The surface that this nanobody covered was mostly helical, with a few adjoining loop residues: a nonpolar patch of isoleucine, methionine, leucine and alanine, bordered by lysines. It belonged to a Cro/C1-type helix-turn-helix DNA-binding protein from Paenibacillus.

Target sequence: MFVKERSRFGIFIDCHGIKQEKIREISKVSRETISRVCKNRDYMPAGKTMKALVAATRMLTGKQVKSDDFWM

Starting nanobody: EVQVVESGGGLVQPGGSLRLSCAASGFSFGSSLIVLGWYRQAPGNQHERVAIILSDGSTEYPDSVKGRFTISRDNAKNTGYLQMNSLKSEDTAVYYCATLVKDAGGKVTPYWGQGTQVTVSS

Predicted structure:
């Protein structure tokens, strides 16, 4: 159980019913990196990775999310 | 230069049908397309995902359109489609096509169209 450590990104995909594997498939970001992004609230992925994750999330949900919604 | 352009919107009576097209240029569906999606926005509402189709051909729809709308693509024409049947007044919205594209270097980039209006009214 990782609620205390769950990142903003992790909470968002959980709230929208999106599995981490679907994000991996669409974003082309590695399974390991996605796990770190979701489970480590303090982890800041590289800018290329942020853009890929945001793009995948926008395609899957239709929501106009931005990097700032997940990483400061 | 990469572009996606929607067409096929218009005015239709309830129960009618429309087919939207999403023509892409500057990349190839067969080699570079990760996902193609259709989205809609009615006045005063947030964007809603209407359909997506992935590179392996799998599709997803929300319950509001399932069974009435069908997403497809034609790699030879570099074009995606949304067939909309049994249209209802609540389907009235601007419809957007979007693509997620992977280049040779692995960079993943979204491209959104400008939108096409669909109006379902008596």
């Amino acid at each position: 159980m990782f609620v205390k450590e769950r990142s903003r990104f992790g909470i968002f995909i959980d709230c929208h019913g999106i599995k981490q594997e679907k994000i991996r498939e669409i974003s082309k970001v590695s399974r390991e990196t996605i796990s770190r992004v979701c489970k480590n609230r303090d982890y800041m992925p590289a800018g290329k990775t942020m853009k890929a994750l945001v793009a995948a999330t926008r395609m899957l949900t239709g929501k106009q999310v931005k990097s700032d919604d997940f990483w400061m | 230069e990469v572009q996606v352009v929607e067409s096929g919107g218009g005015l239709v009576q309830p129960g009618g049908s429309l087919r939207l097209s999403c023509a892409a240029s500057g990349f190839s569906f067969g080699s570079s397309l990760i996902v193609l999606g259709w989205y809609r926005q009615a006045p005063g509402n947030q964007h809603e995902r209407v359909a997506i189709i992935l590179s392996d051909g799998s599709t997803e729809y929300p319950d509001s359109v399932k069974g009435r709308f069908t997403i497809s693509r034609d790699n030879a024409k570099n074009t995606g489609y949304l067939q909309m049947n049994s249209l209802k007044s609540e389907d009235t919205a601007v419809y957007y096509c979007a693509t997620l594209v992977k280049d040779a270097g692995g960079k993943v980039t979204p491209y959104w169209g400008q939108g096409t209006q669909v109006t379902v009214s008596s």

All structures and outcomes described here were computed, and none was measured in an experiment. Residues are numbered sequentially along each chain, not by an antibody scheme.

The starting binder used all three of its binding loops, the CDRs. In CDR1, I34 lay against target I26 and K28, and V35 against I26 and M59. In CDR2, L54 touched target I26 and E60 formed a salt bridge with K22. In CDR3, A98 met target M59, L100 spanned I26, A55 and M59, V108 rested on K28, and P110 on A55. From the framework, Y39 and R49 hydrogen-bonded to the target backbone at M59 and L60, respectively, while Q46 hydrogen-bonded to target K63 and H47 touched Q64. Each variant was built on and compared with the incumbent, the best design up to that point.

D56Y+T99M+V108W was predicted to bind far more weakly than the start. Binder D56 had made no stable contact, T99 had only grazed target M59, and V108 had rested on K28. The variant could not be placed reliably on the target, so it had no new contacts to read. Tryptophan may have been too bulky, but any of the three changes could have been responsible.

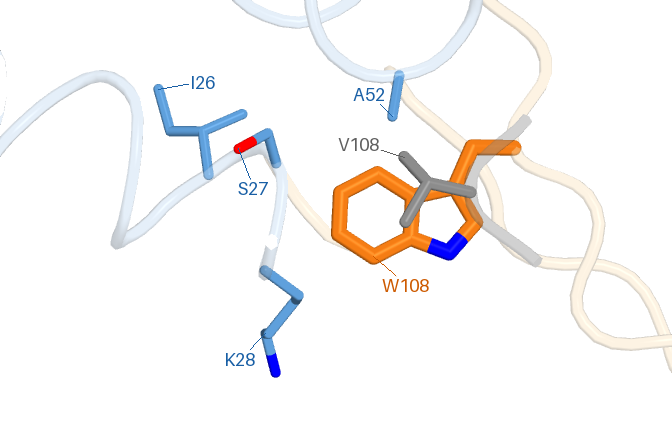
V108W near target I26, S27, K28 and A52, with the old side chain in gray, the new one in orange and target residues in blue. Each close-up shows one of several predicted models, with close polar atoms joined by dashes; some don't hold up in repeat predictions, and the text doesn't count them.

I34Q sharply decreased predicted affinity. The binder's isoleucine had covered target I26 and K28, and with glutamine no dependable complex emerged. A polar amide is probably a poor partner for I26 and the hydrocarbon stem of a lysine.

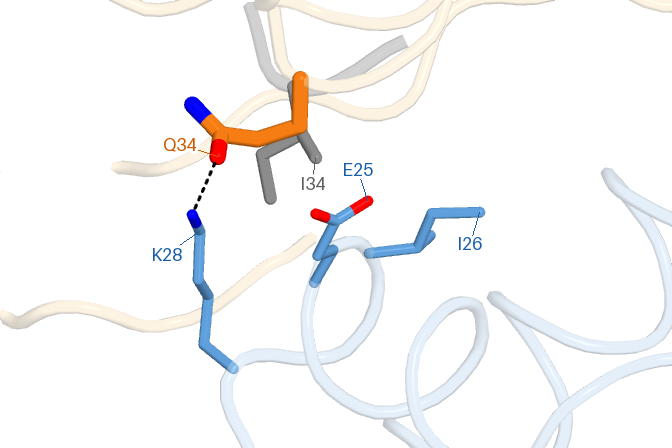
I34Q beside target E25, I26 and K28.

V35I+L54W+K102G was expected to hurt badly. Binder V35 and L54 had shared target I26, V35 also reaching M59, whereas K102 had only brushed K28. The binding arrangement became uncertain. Enlarging two side chains around I26 may have crowded it, though glycine could also have loosened CDR3.

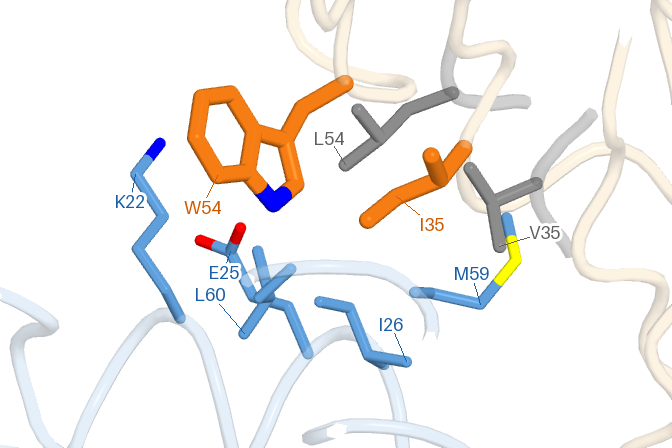
L54W and V35I with target K22, E25, I26, M59 and L60.

With G37E+L54F+A98L, predicted affinity fell steeply. Binder G37 and A98 had been small residues close to target M59, and L54 had touched I26. No credible placement was found. All three changes added bulk, and one put a charge near a nonpolar surface, but their effects could not be separated.

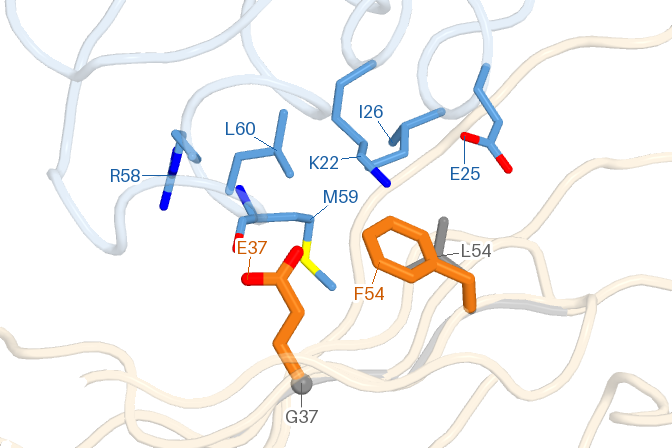
L54F and G37E, laid onto the earlier design's pose, with target K22, E25, I26, R58, M59 and L60.

L54H alone was predicted to bind much more weakly. Leucine had given the binder a nonpolar contact with target I26, and histidine left no well-defined complex. Like the tryptophan and phenylalanine tried in combinations, histidine has a flat, rigid ring, which suggested that rings suited this position poorly.

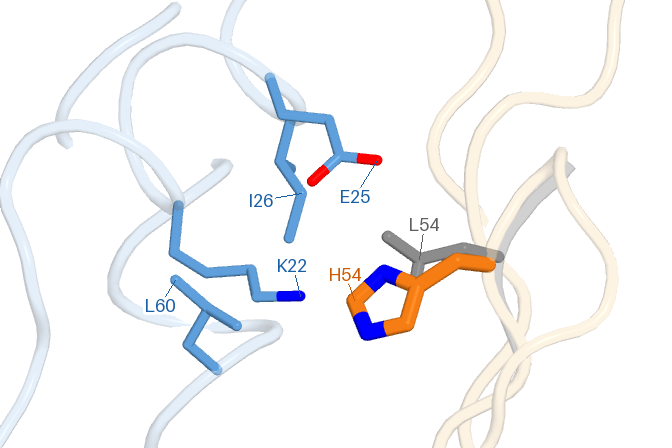
L54H, overlaid on the earlier design's pose, near target K22, E25, I26 and L60.

G37F brought a large decrease in predicted affinity. The binder's glycine had scarcely reached target M59, yet its replacement left the docking unresolved. A residue with little contact can still matter, and glycine, having no side chain, may have left room for M59.

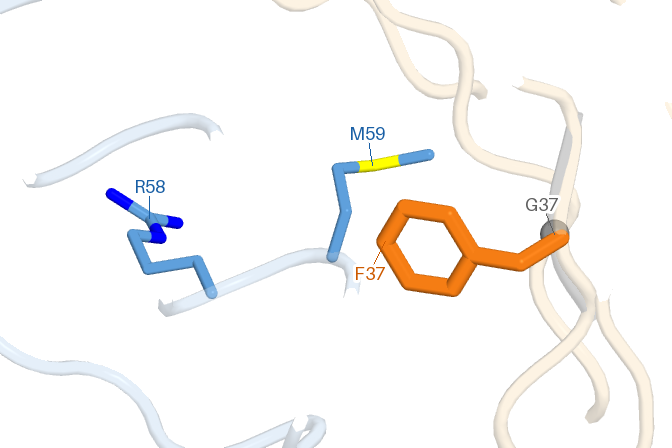
G37F, superimposed on the earlier design's pose, beside target R58 and M59.

G37T+D56Y+K102S was also expected to hurt severely. Binder G37 and K102 had made only glancing contact with target M59 and K28, respectively, and D56 had no regular partner. The variant had no trustworthy pose. Crowding at position 37 would fit the G37F result, although threonine was not tested alone.

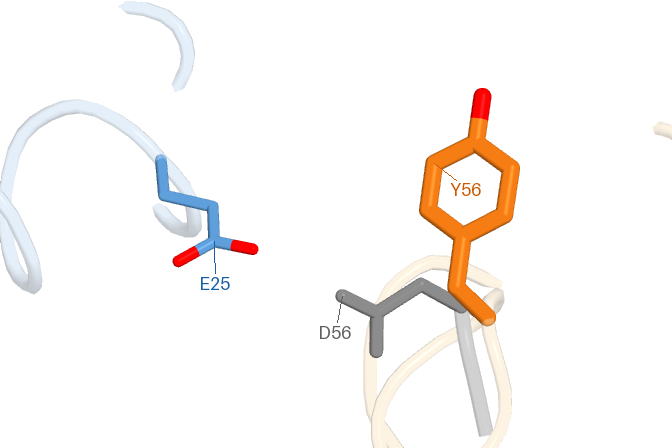
D56Y, laid onto the earlier design's pose, near target E25.

I52H+E60W+L100N was predicted to bind far more weakly. Binder I52 had skimmed target M59 and L60, E60 had paired with K22, and L100 had covered I26, A55 and M59. No reliable complex remained. Removing a salt bridge while making a central residue polar offered at least two plausible causes.

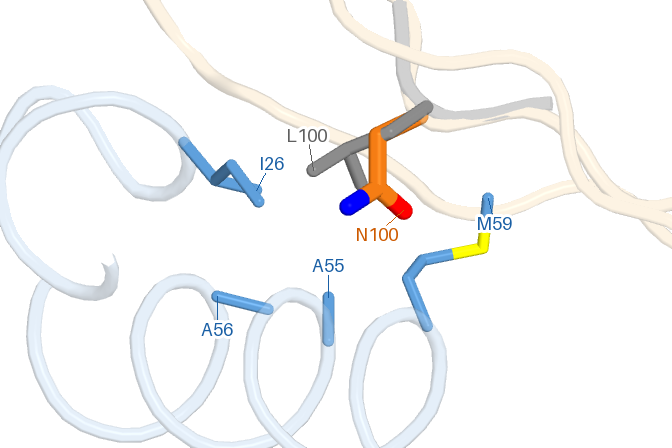
L100N, overlaid on the earlier design's pose, with target I26, A55, A56 and M59.

L100H by itself greatly decreased predicted affinity. The binder's leucine had sat among target I26, A55 and M59, while the histidine variant could not be positioned with confidence. Burying polar nitrogens is costly unless they find hydrogen-bond partners, and these target side chains had little to offer. The same reasoning could apply to the earlier asparagine.

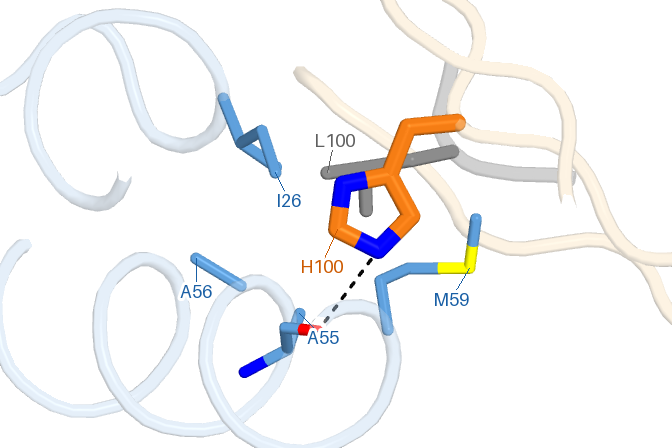
L100H among target I26, A55, A56 and M59.

I34L was expected to hurt a great deal. The binder's contacts with target I26 and K28 gave way to an uncertain placement. Leucine matches isoleucine in size and is similarly nonpolar, but branches one carbon farther from the backbone, so shape apparently mattered here as well as polarity.

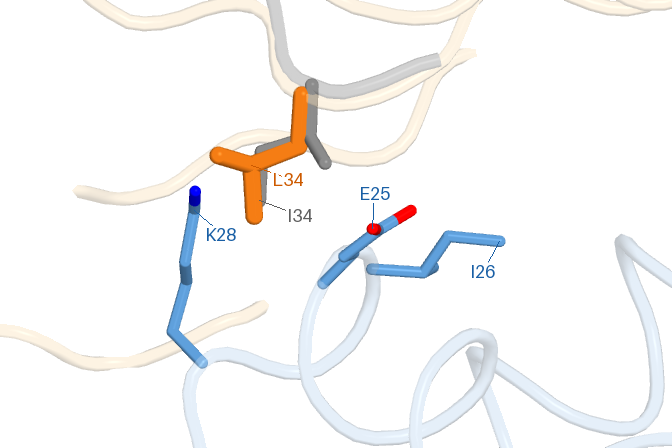
I34L next to target E25, I26 and K28.

L100M was predicted to bind more tightly, and it replaced the start as the incumbent. The binder's methionine touched the same target residues as leucine had: I26, A55 and M59. The contacts alone therefore did not explain the gain. An unbranched, flexible side chain may have settled more snugly into the patch while keeping it nonpolar.

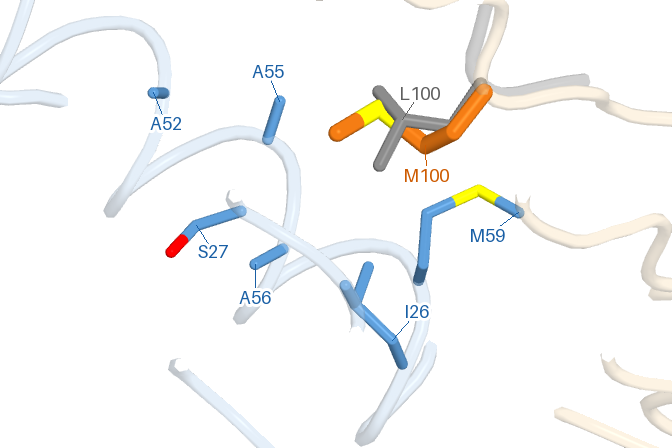
L100M with target I26, S27, A52, A55, A56 and M59.

Adding P110I to that incumbent decreased predicted affinity. The binder's proline had touched target A55, and isoleucine reached R58 and M59 as well. Binder V35 also regained a contact with I26 that had lapsed in the incumbent, but I34 and V108 both lost target K28. Removing proline's backbone constraint may have shifted the fit, with losses elsewhere outweighing the local gains.

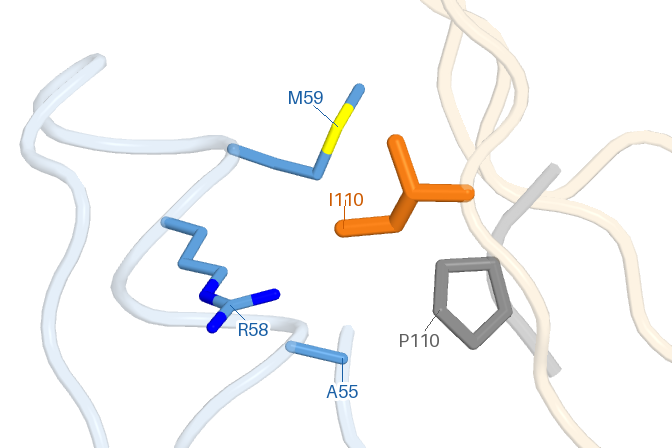
P110I beside target A55, R58 and M59.

I34F was predicted to bind much more weakly than the incumbent. Where the binder's isoleucine had fitted against target I26 and K28, phenylalanine yielded no convincing complex. As with leucine, being nonpolar did not seem to be enough.

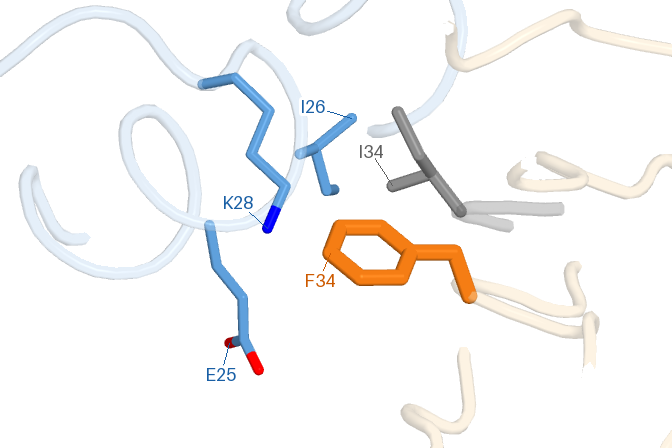
I34F near target E25, I26 and K28.

For S28T+I34T+V108I, predicted affinity dropped sharply. Binder S28 had no consistent contact, but I34 had met target I26 and K28, and V108 in this incumbent had lain against S27, K28 and A52. The variant's position was unclear. Threonine kept isoleucine's branching with less nonpolar surface, making it a reasonable suspect, though the other changes may have contributed.

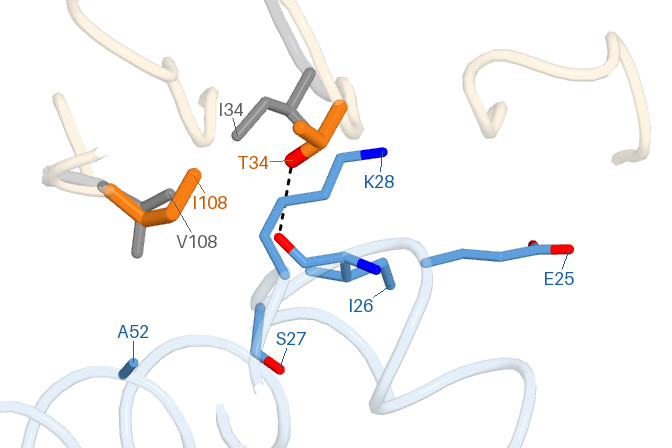
V108I and I34T with target E25, I26, S27, K28 and A52.

V101I left predicted affinity essentially unchanged and was not kept. Neither valine nor isoleucine at this CDR3 position made lasting contact with the target, so the extra carbon presumably had nothing to act on, despite being next to binder M100.

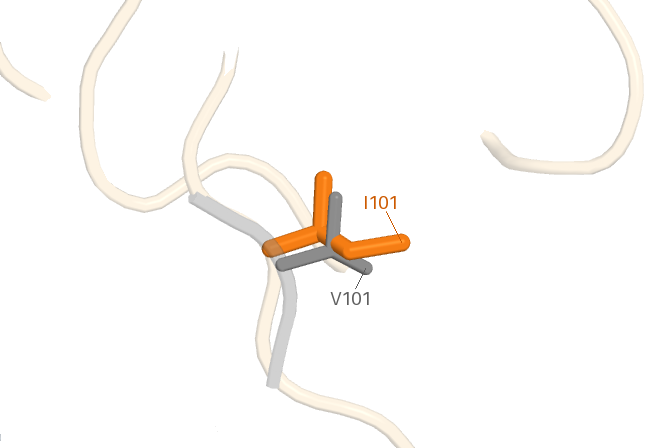
V101I, with no target residue close enough to be drawn.

E60L was expected to hurt. The binder's glutamate had formed a salt bridge with target K22, whereas leucine found no stable partner. This single change suggested that the charge pair at the rim of the patch was worth keeping.

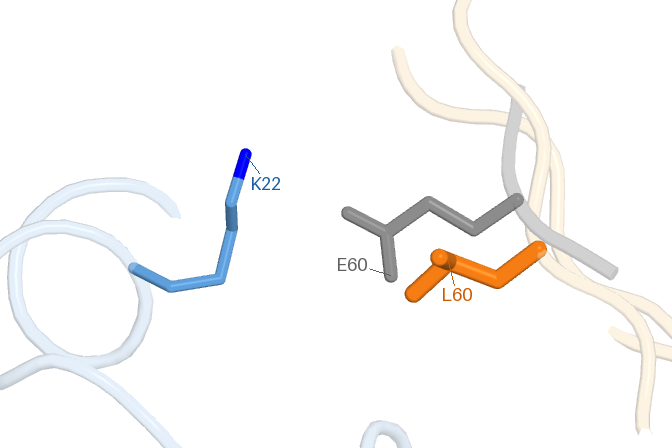
E60L beside target K22.

K102Q increased predicted affinity and joined L100M in the incumbent. The binder's lysine had held no persistent contact, but glutamine lay against target K28. A neutral side chain could probably approach that lysine more easily than another positive charge could. Glycine and serine had also removed the charge, but they were shorter and came with other changes that obscured their effects.

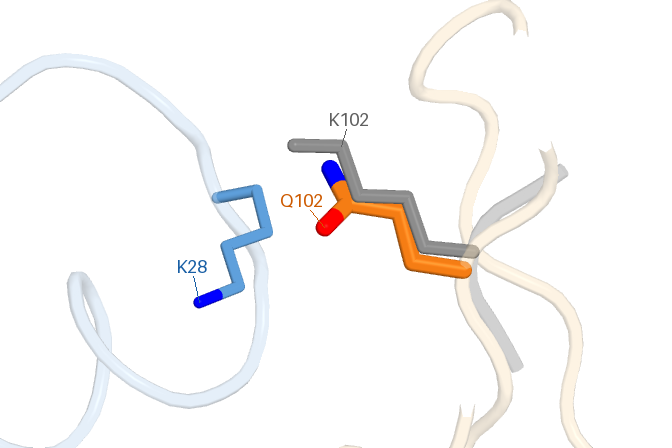
K102Q next to target K28.

V35L+G105S+K107D was predicted to bind more tightly, and all three changes were carried forward. Binder V35 had touched only target M59 in the incumbent, while leucine reached both I26 and M59. Binder K107 had lacked a steady partner, while aspartate lay against target K48 and formed a salt bridge with it. Position 105 had no stable contact before or after, and framework W112 gained one with target M59. Fuller packing and the new charge pair were both plausible contributors, but no variant isolated either.

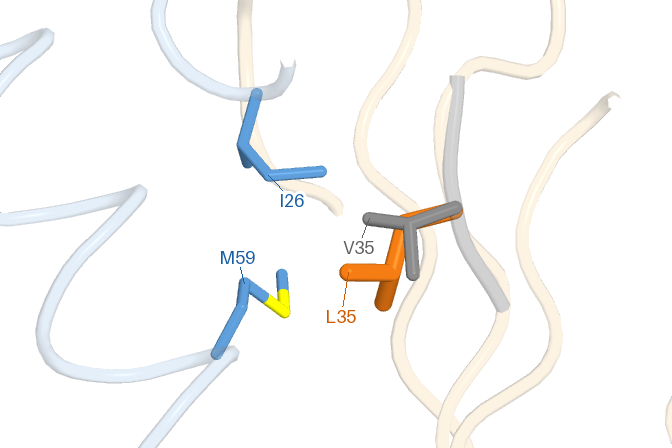
V35L with target I26 and M59.

I34R decreased predicted affinity, so the incumbent stood. In place of isoleucine's packing against target I26 and K28, arginine hydrogen-bonded to the backbone of E25 and brought a positive charge close to K28. Binder M100 gained contact with target M59 but lost I26, and V108 lost A52. The hydrogen bond apparently did not make up for the repulsion and lost packing.

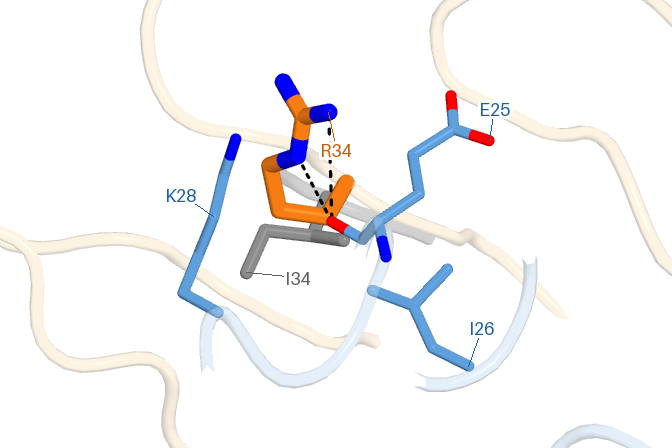
I34R beside target E25, I26 and K28.

The best design overall carried V35L+L100M+K102Q+G105S+K107D. It was predicted to bind far more tightly than the start, although confidence in its modelled interface was only moderate.

Final nanobody: EVQVVESGGGLVQPGGSLRLSCAASGFSFGSSLILLGWYRQAPGNQHERVAIILSDGSTEYPDSVKGRFTISRDNAKNTGYLQMNSLKSEDTAVYYCATMVQDASGDVTPYWGQGTQVTVSS

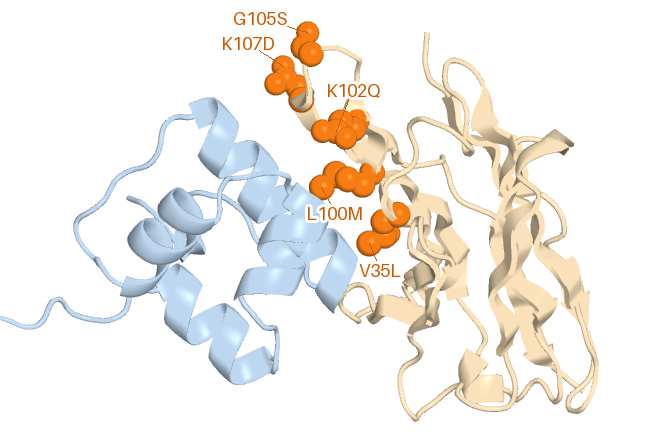
The whole final complex, with the target in pale blue, the binder in pale orange and side chains that differ from the start as orange spheres.

Against this target, the predictions favored closely fitted nonpolar side chains over I26, A55 and M59. In the final binder, I34 covered target I26 and K28, L35 bridged I26 and M59, and M100 lay on I26, A55 and A56. Binder A98, Y39 and W112 gathered around target M59, with V108 and P110 extending the packing, while Y39 and R49 kept their hydrogen bonds to the target backbone. Around this core, the target's lysines were best met by acidic or neutral partners: binder E60 for K22, Q102 for K28 and, on less direct evidence, D107 for K48.

The predictions disfavored every replacement tried for binder I34, even leucine, as well as polar residues at 100, added bulk at 37 and the exchange of P110 or E60 for an aliphatic side chain. Rings at 54 also fared poorly, although L54 was not among the final design's steady contacts. The favored binder left room for target M59, matched the shape of the nonpolar patch and kept positive charge away from the lysines around it.